# Designing an antibody against methylglyoxal synthase

Our target is methylglyoxal synthase: MTVKKIALVAHDRMKKELIEWIKKHQNLLKHHELYATGSTGQAIEKTLNVTVTKMESGPLGGDLQLGAKIVNKEIDILIFFWDPLEAQPHDPDVRALLRIAVVWNLPVACNASTADYLLTSPLFDSDYHPETPDYEAYRNRII

Our starting antibody Fv, numbered sequentially along each chain, is: VH: QVQLVQSGPEVKKPGTSMKISCKASGFTFDDYHIQWVRQARGQRLEWIGWIIPKSGKINYAQKFQERVTITRDMSTSTAYMELSSLRSEDTAVYYCAAKHSRKQDYDYWGQGTLVTVSS VL: DIQMTQSPSSLSASVGDRVTITCRASQSIVNVLNWYQQKPGRAPKLLIYAANKLQSGVPSRFSGSGSGTDFTLTISSLQPEDFATYYCQQSLKSPYTFGQGTKLEIK

The predicted pose of the binder on its target:
Amino acid sequence: MTVKKIALVAHDRMKKELIEWIKKHQNLLKHHELYATGSTGQAIEKTLNVTVTKMESGPLGGDLQLGAKIVNKEIDILIFFWDPLEAQPHDPDVRALLRIAVVWNLPVACNASTADYLLTSPLFDSDYHPETPDYEAYRNRII
Amino acid sequence: QVQLVQSGPEVKKPGTSMKISCKASGFTFDDYHIQWVRQARGQRLEWIGWIIPKSGKINYAQKFQERVTITRDMSTSTAYMELSSLRSEDTAVYYCAAKHSRKQDYDYWGQGTLVTVSS
Amino acid sequence: DIQMTQSPSSLSASVGDRVTITCRASQSIVNVLNWYQQKPGRAPKLLIYAANKLQSGVPSRFSGSGSGTDFTLTISSLQPEDFATYYCQQSLKSPYTFGQGTKLEIK
């Protein structure tokens, strides 16, 4: 029922797997707003009949753009197929993105199986929204 | 000024169809889901279905699936619900309601349309 | 279908009273529970969504609690405009079923 804003991120060697996963679920995903970094977004739109809002590429700050959207409550779900077997030059930006998703209690899937659970959950196509943490006490702390 | 205005009351004979309009003004129609709910006199509210105007995706309660059609016209910001093969137990007030596609805390209702099915 | 059962069916109370209405789901609905107020001849009005979140423009004397199968609507100090019928609704699984209602009357 609720339209989700879904961020789609993949390390270079995981982009094919992400596109295959999106293809598997495109009938559901086409009803939602999709966000992706640079060439990943272009490849999704070229391969599939879906519209994607494209950020900058990872090296040009795309992960940071998505992180800012999470803080502003403009992303509902993060799908991030990261490559655990290879270090990336922009790994600090990736870690920052994942950390801020935890801060705001954002549903995150880092592999296809977890992403399958998210999209097939009764919660996904319902009025469910995760509880947003209340940081008012933290904001008002005396430093 | 967010507003949903429904078409007027109808009196129908059993076996015929009825179609109710629900015109939206004061908000972006494609940012909302439109749902339909009915209430017979003295009875609980009964959910019929919804439509996502932007995509045209629909969801019907199984009870109504063979008889209900929900549509929309994006150019006039109007949703429609048609119920066929009417029976006397379909006599009720029919409501349309708009929920924001992202924010559950926006919920607007039409004034209701009384549909009476009698011989 | 998920059945929603409200208690009590009707309730008499005075202005200033604290009122509690309960709603039980036949299976877990997590927190995907709405509370509506309906006055005669009028459309329902959303009060509470996500079990405990107050709709914009609804007075703070209204509150909701619960998760899973058991939920509660509380009015902390009843006002004259609060006499109405109250419905819970689950919106987790189609069809999005309503409770039978609780009629709140002035004593």

Every structure and outcome we discuss comes from prediction rather than measurement.

## Round 1

We begin with heavy-chain S55→T + light-chain S91→W + L92→V + Y96→R. The serines hydrogen-bond to target H31 and D127, respectively. The leucine rests against target P122 and L123, and the tyrosine against M1.

With these mutations, binding would probably be compromised, so the starting design remains our running best, the template. No reliable pose emerges, but tryptophan may be too bulky beside target D127.

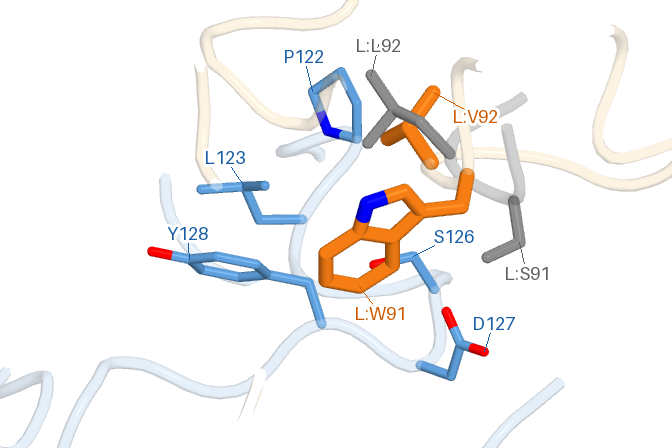
Light-chain L92→V + S91→W appear near target P122, L123 and D127, with old side chains gray, new ones orange and the target blue. Only one of the repeated predictions is pictured each time, with dashes for its possible hydrogen bonds; a bond that most other predictions lack is treated as absent in the text.

## Round 2

Next comes heavy-chain Q35→M + Q104→K. The first glutamine touches target M1, while the second hydrogen-bonds to the backbone of target D127 and lies against H129.

The predicted grip loosens, and we keep the template. Without a dependable structure, we cannot say which mutation matters.

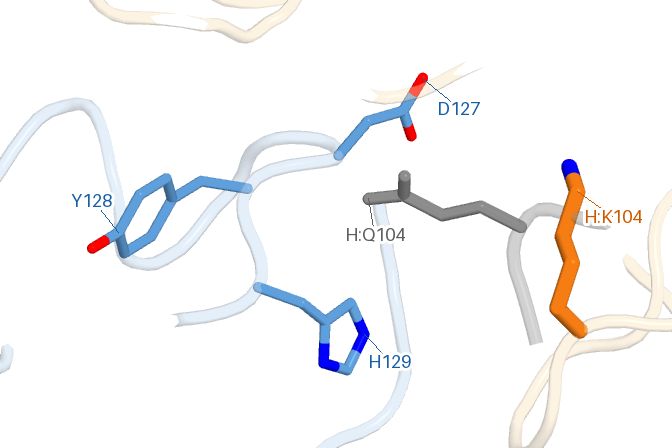
Heavy-chain Q104→K is overlaid on the template's pose beside target D127, Y128 and H129.

## Round 3

Now consider heavy-chain S101→N + light-chain V32→R. The serine pairs backbone to backbone with target V3, and the valine nestles against target D127 and Y128.

This pair appears to impair predicted binding severely. The pose is uncertain, though a long, charged arginine may fit poorly where a compact valine sits.

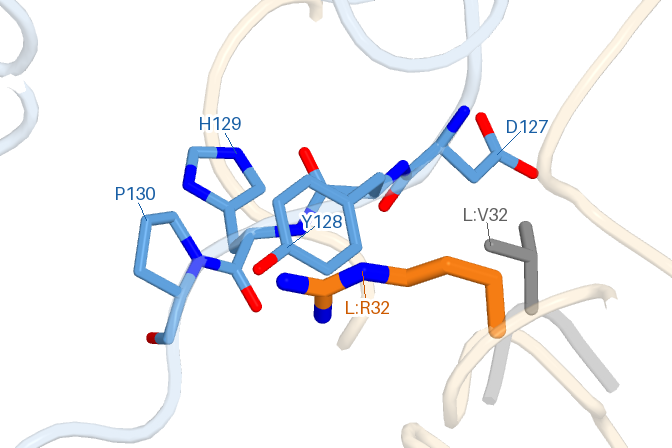
Light-chain V32→R is overlaid on the template's pose near target D127 and Y128.

## Round 4

Here we have heavy-chain R102→M + Q104→L. The arginine forms a salt bridge with target D76 but also sits near positively charged K5. The glutamine bonds to target D127.

The change seems to hurt predicted binding. We have no trustworthy pose, but hydrophobic side chains cannot make those polar bonds, which may outweigh any relief from repulsion.

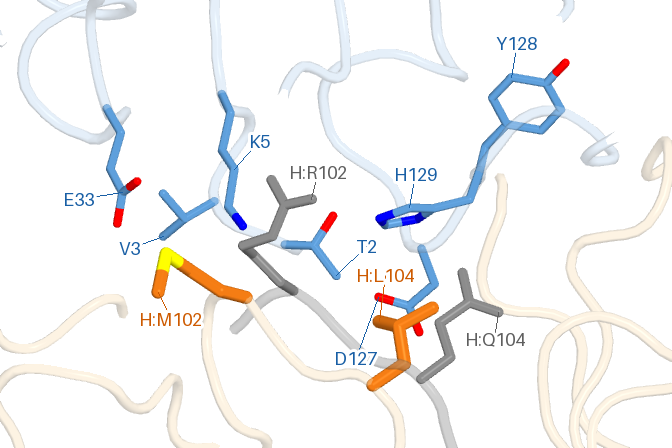
Heavy-chain R102→M + Q104→L are shown with target V3, K5, D127 and H129.

## Round 5

Take heavy-chain Q104→T + light-chain L92→N. The glutamine reaches target D127 and H129, and the leucine covers target P122 and L123.

At a glance, this seems to weaken modelled binding. The geometry is unresolved; perhaps threonine is too short, or asparagine too polar for that hydrophobic patch.

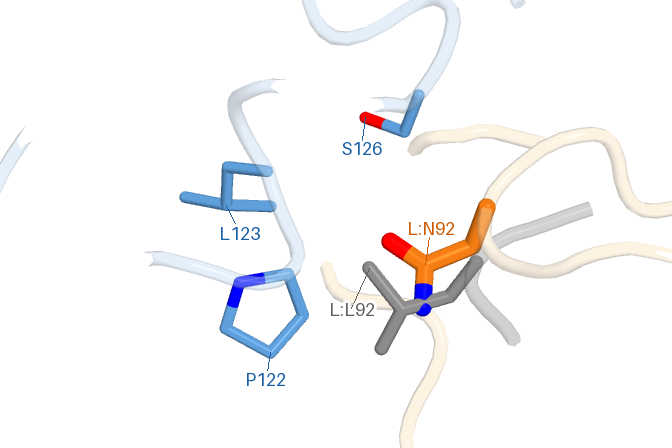
Light-chain L92→N is shown beside target P122, L123 and S126.

## Round 6

We turn to light-chain N34→L + K53→E. The asparagine only grazes target D127, while the lysine forms a salt bridge with target E131.

Predicted binding is down against the template, still our starting design. No clear pose emerges, but replacing a positive charge with a negative one plausibly repels target E131.

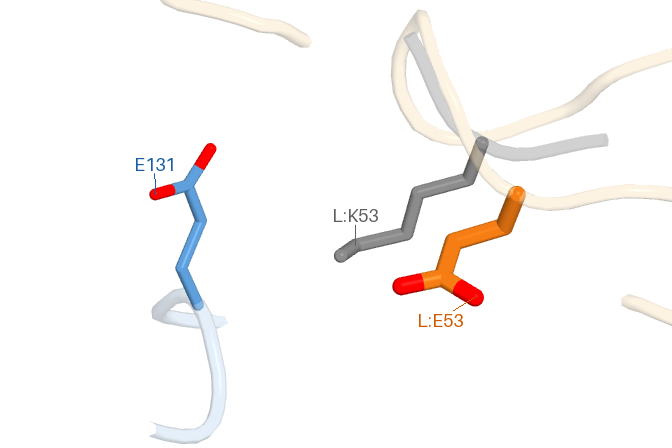
Light-chain K53→E is shown with target E131.

## Round 7

Next is heavy-chain H33→T + S101→V. The histidine touches target M1 and T2 and bonds to the M1 backbone. The serine pairs with target V3.

With these mutations, binding would probably be greatly improved, and both enter the template.

Threonine now hydrogen-bonds to target T2, and valine makes backbone bonds with target T2 and V3. Heavy-chain I52 gains contact with those same residues, and heavy-chain K99 with target D127, while heavy-chain W50 and light-chain Y96 release target M1. Valine favors an extended backbone, which may suit this pairing, though we cannot credit either mutation alone.

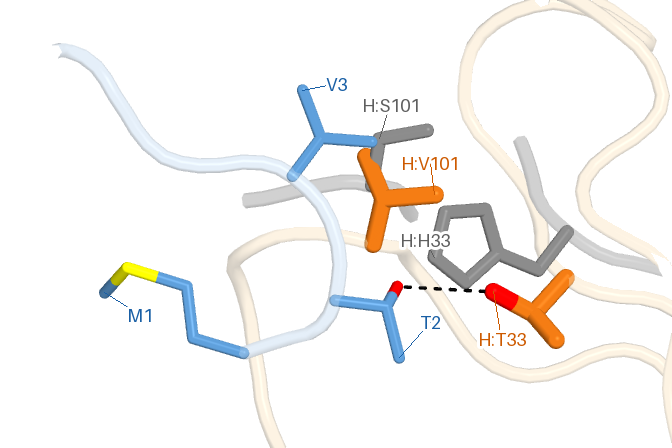
Heavy-chain S101→V + H33→T are shown along target M1, T2 and V3.

## Round 8

Now we try heavy-chain T33→H + V101→A + Q104→R + light-chain N52→D. The threonine bonds to target T2, the valine to T2 and V3, and the glutamine to H129. The asparagine has no stable contact.

The modelled grip loosens sharply, so the template stands. There is no reliable pose, but replacing both newly adopted residues may undo their benefit.

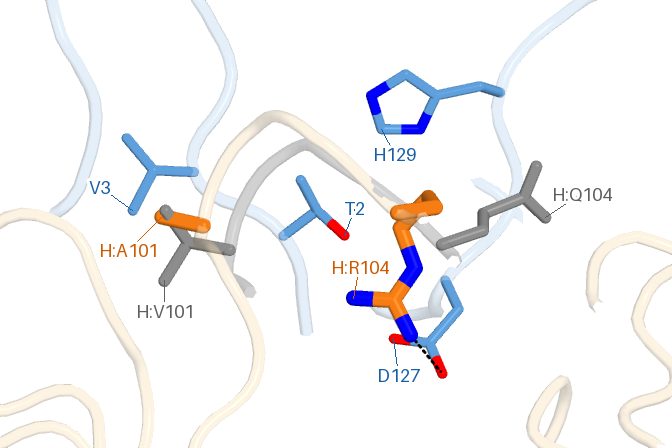
Heavy-chain Q104→R + V101→A appear with target T2, V3, D127 and H129.

## Round 9

Consider heavy-chain I52→L + S55→T + K57→W + Y106→K. The isoleucine touches target T2 and V3, and the serine bonds to H31. The lysine touches target H31 and forms a salt bridge with D125, while the tyrosine has no lasting contact.

This set appears to improve predicted binding, and all four mutations join the template.

Tryptophan spreads across target M1, L28, H31, H32 and D125. Leucine meets target M1 and V3, threonine keeps the H31 bond, and the new lysine finds no steady partner. Heavy-chain W50 regains target M1, and heavy-chain R102 bonds to the target V3 backbone. The hydrogen bonds to target T2 disappear, as does heavy-chain K99's packing against target D127. The broad aromatic ring may more than repay the lost salt bridge, although its contribution is not isolated.

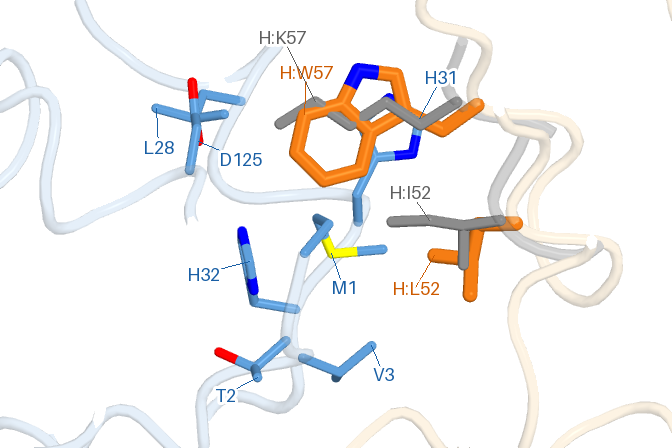
Heavy-chain K57→W + I52→L appear among target M1, V3, L28, H31, H32 and D125.

## Round 10

We move to heavy-chain V101→D + Q104→T + light-chain N31→K + V32→R. The heavy-chain pair contacts target V3, D127 and H129. On the light chain, the asparagine brushes target Y128 and E131, and the valine meets D127 and Y128.

The change seems to hurt predicted binding badly. With no settled pose, we can only suspect that charges are costly where the valines pack.

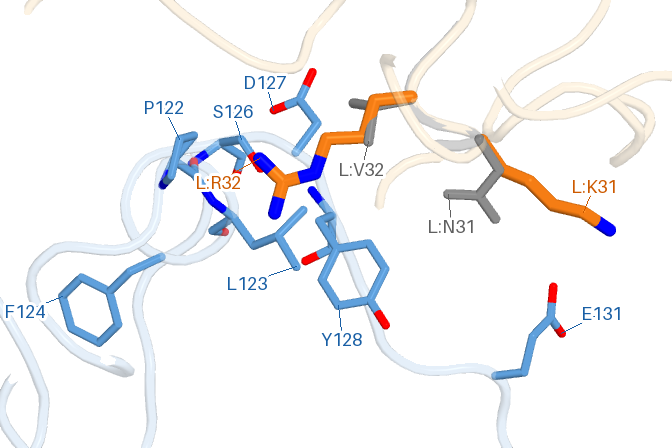
Light-chain V32→R + N31→K are overlaid on the template's pose near target D127, Y128 and E131.

## Round 11

Here is heavy-chain L52→V + light-chain S91→I + L92→R + Y96→F. In that order, the original residues touch target M1 and V3, bond to D127, cover P122 and L123, and bond to the D125 backbone.

In brief, modelled binding seems much weaker. The new contacts are uncertain, but isoleucine and phenylalanine lack hydrogen-bonding hydroxyls, and arginine may suit the hydrophobic patch poorly.

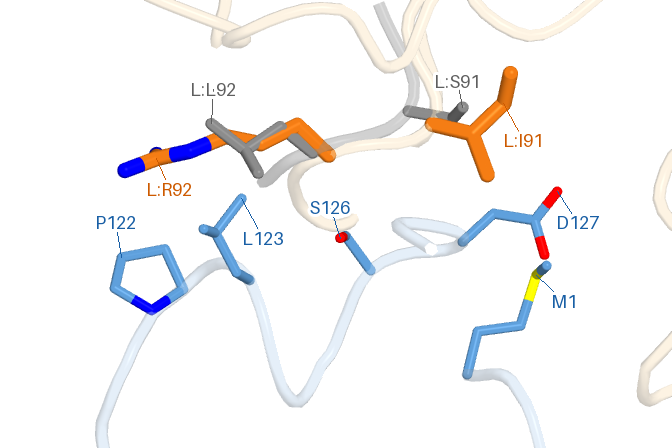
Light-chain L92→R + S91→I appear near target P122, L123 and D127.

## Round 12

Now take heavy-chain T55→N + W57→Y. The threonine bonds to target H31, and the tryptophan spans target M1, L28, H31, H32 and D125.

Predicted binding is far down against the template. Asparagine only skims target H31, tyrosine packs against H31 alone, and light-chain Y96 loses its bond to target D125. A smaller aromatic ring apparently cannot cover this surface, though the lost hydrogen bonds may matter too.

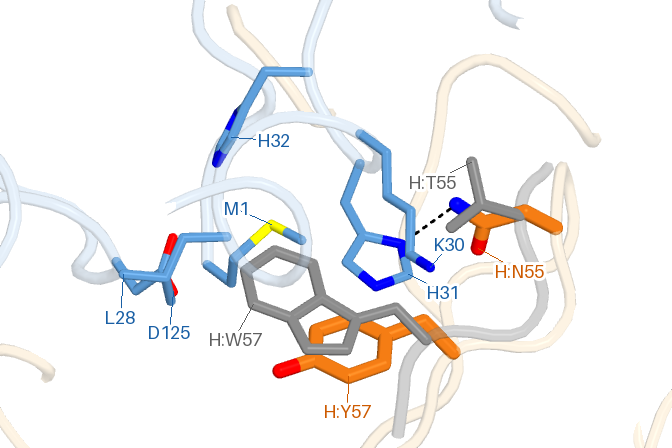
Heavy-chain W57→Y + T55→N appear with target M1, L28, H31, H32 and D125.

## Round 13

Next comes heavy-chain T33→V + T55→F + light-chain V30→F + S91→T. The first threonine grazes target M1, and the second bonds to H31. The valine touches target Y128, and the serine bonds to D127.

With these mutations, binding would probably be severely compromised.

The new valine still only grazes target M1. Heavy-chain F55 touches target H31 without a hydrogen bond, and light-chain T91 keeps a bond to target D127 but loses backbone pairing and packing. Heavy-chain L52 releases target V3, and heavy-chain W57 releases target L28 and D125. Light-chain F30 adds contact with target L123, apparently too little to compensate.

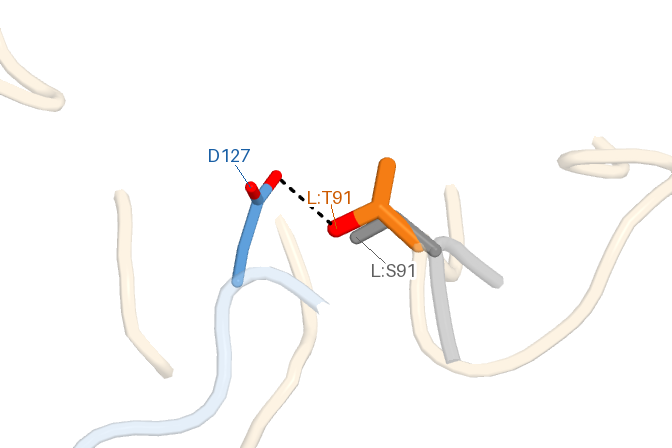
Light-chain S91→T is shown beside target D127.

## Round 14

Consider heavy-chain T55→Q + light-chain S91→Y. The original residues hydrogen-bond to target H31 and D127, respectively.

The predicted grip loosens greatly. We get no dependable structure, but both sites may need small side chains to approach the target closely.

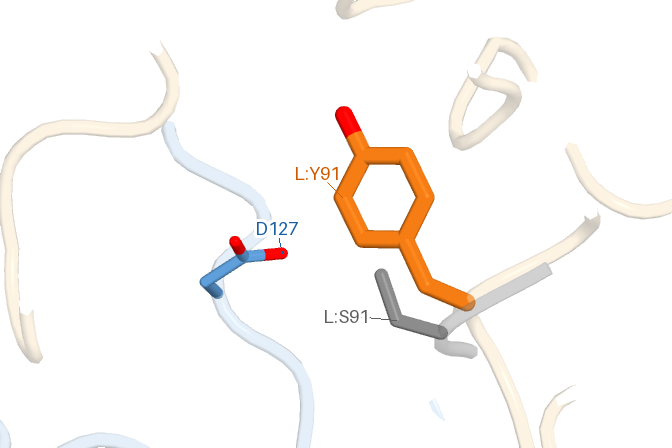
Light-chain S91→Y is shown with target D127.

## Round 15

We turn to heavy-chain Q35→V + W50→Y + K54→N + light-chain V32→I. The glutamine brushes target M1, the tryptophan packs against it, and the lysine grazes E33. The valine meets target D127 and Y128.

This set appears to impair predicted binding heavily, leaving the template unchanged.

Heavy-chain V35 and N54 make no stable contacts. Tyrosine retains target M1, whose backbone gains a bond from heavy-chain T33. Isoleucine touches only target Y128, light-chain S91 loses backbone pairing and packing with target D127, and heavy-chain W57 loses target D125. The larger isoleucine may nudge this target loop away.

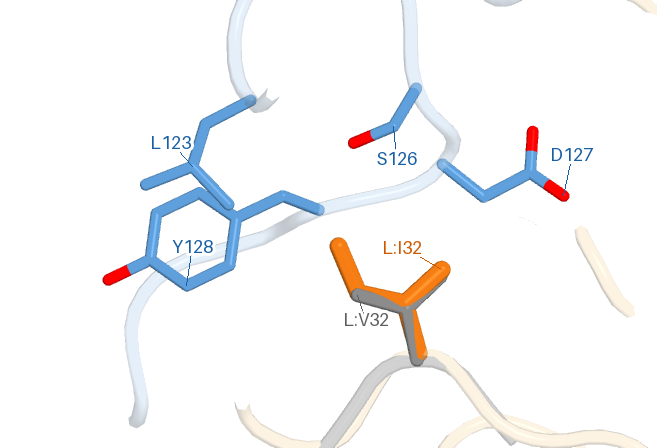
Light-chain V32→I appears near target L123, S126, D127 and Y128.

## What this target wants

Our best design carries heavy-chain H33→T + I52→L + S55→T + K57→W + S101→V + Y106→K: VH: QVQLVQSGPEVKKPGTSMKISCKASGFTFDDYTIQWVRQARGQRLEWIGWILPKTGWINYAQKFQERVTITRDMSTSTAYMELSSLRSEDTAVYYCAAKHVRKQDKDYWGQGTLVTVSS VL: DIQMTQSPSSLSASVGDRVTITCRASQSIVNVLNWYQQKPGRAPKLLIYAANKLQSGVPSRFSGSGSGTDFTLTISSLQPEDFATYYCQQSLKSPYTFGQGTKLEIK

It is predicted to bind far better than the start, with moderate confidence in its interface.

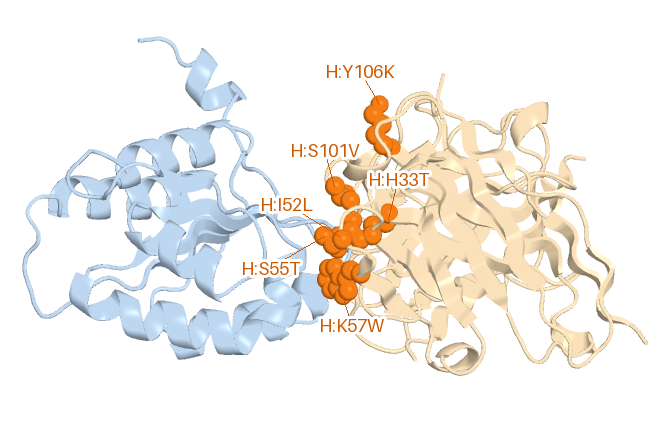
The whole complex shows the target in pale blue and the binder in pale orange, with mutated side chains as orange spheres.

Around the target's N-terminus, the predictions favor hydrophobic packing from heavy-chain W50, L52 and V101, the last also pairing with the target V3 backbone. Beside target H31, they favor a small hydroxyl side chain at heavy-chain 55 and a broad aromatic at 57.

Along the target's P122 to H129 stretch, they favor small light-chain S91, hydrogen bonds from heavy-chain Q104 and light-chain Y96, and aliphatic packing from light-chain V30, V32 and L92. Heavy-chain K99 and R102 and light-chain K53 supply positive partners for target D127, D76 and E131, respectively.

The predictions discourage enlarging light-chain S91, putting charges at the valine and leucine packing sites, and reversing the charge of light-chain K53. Because mutations always arrive together here, each single-position preference remains an inference.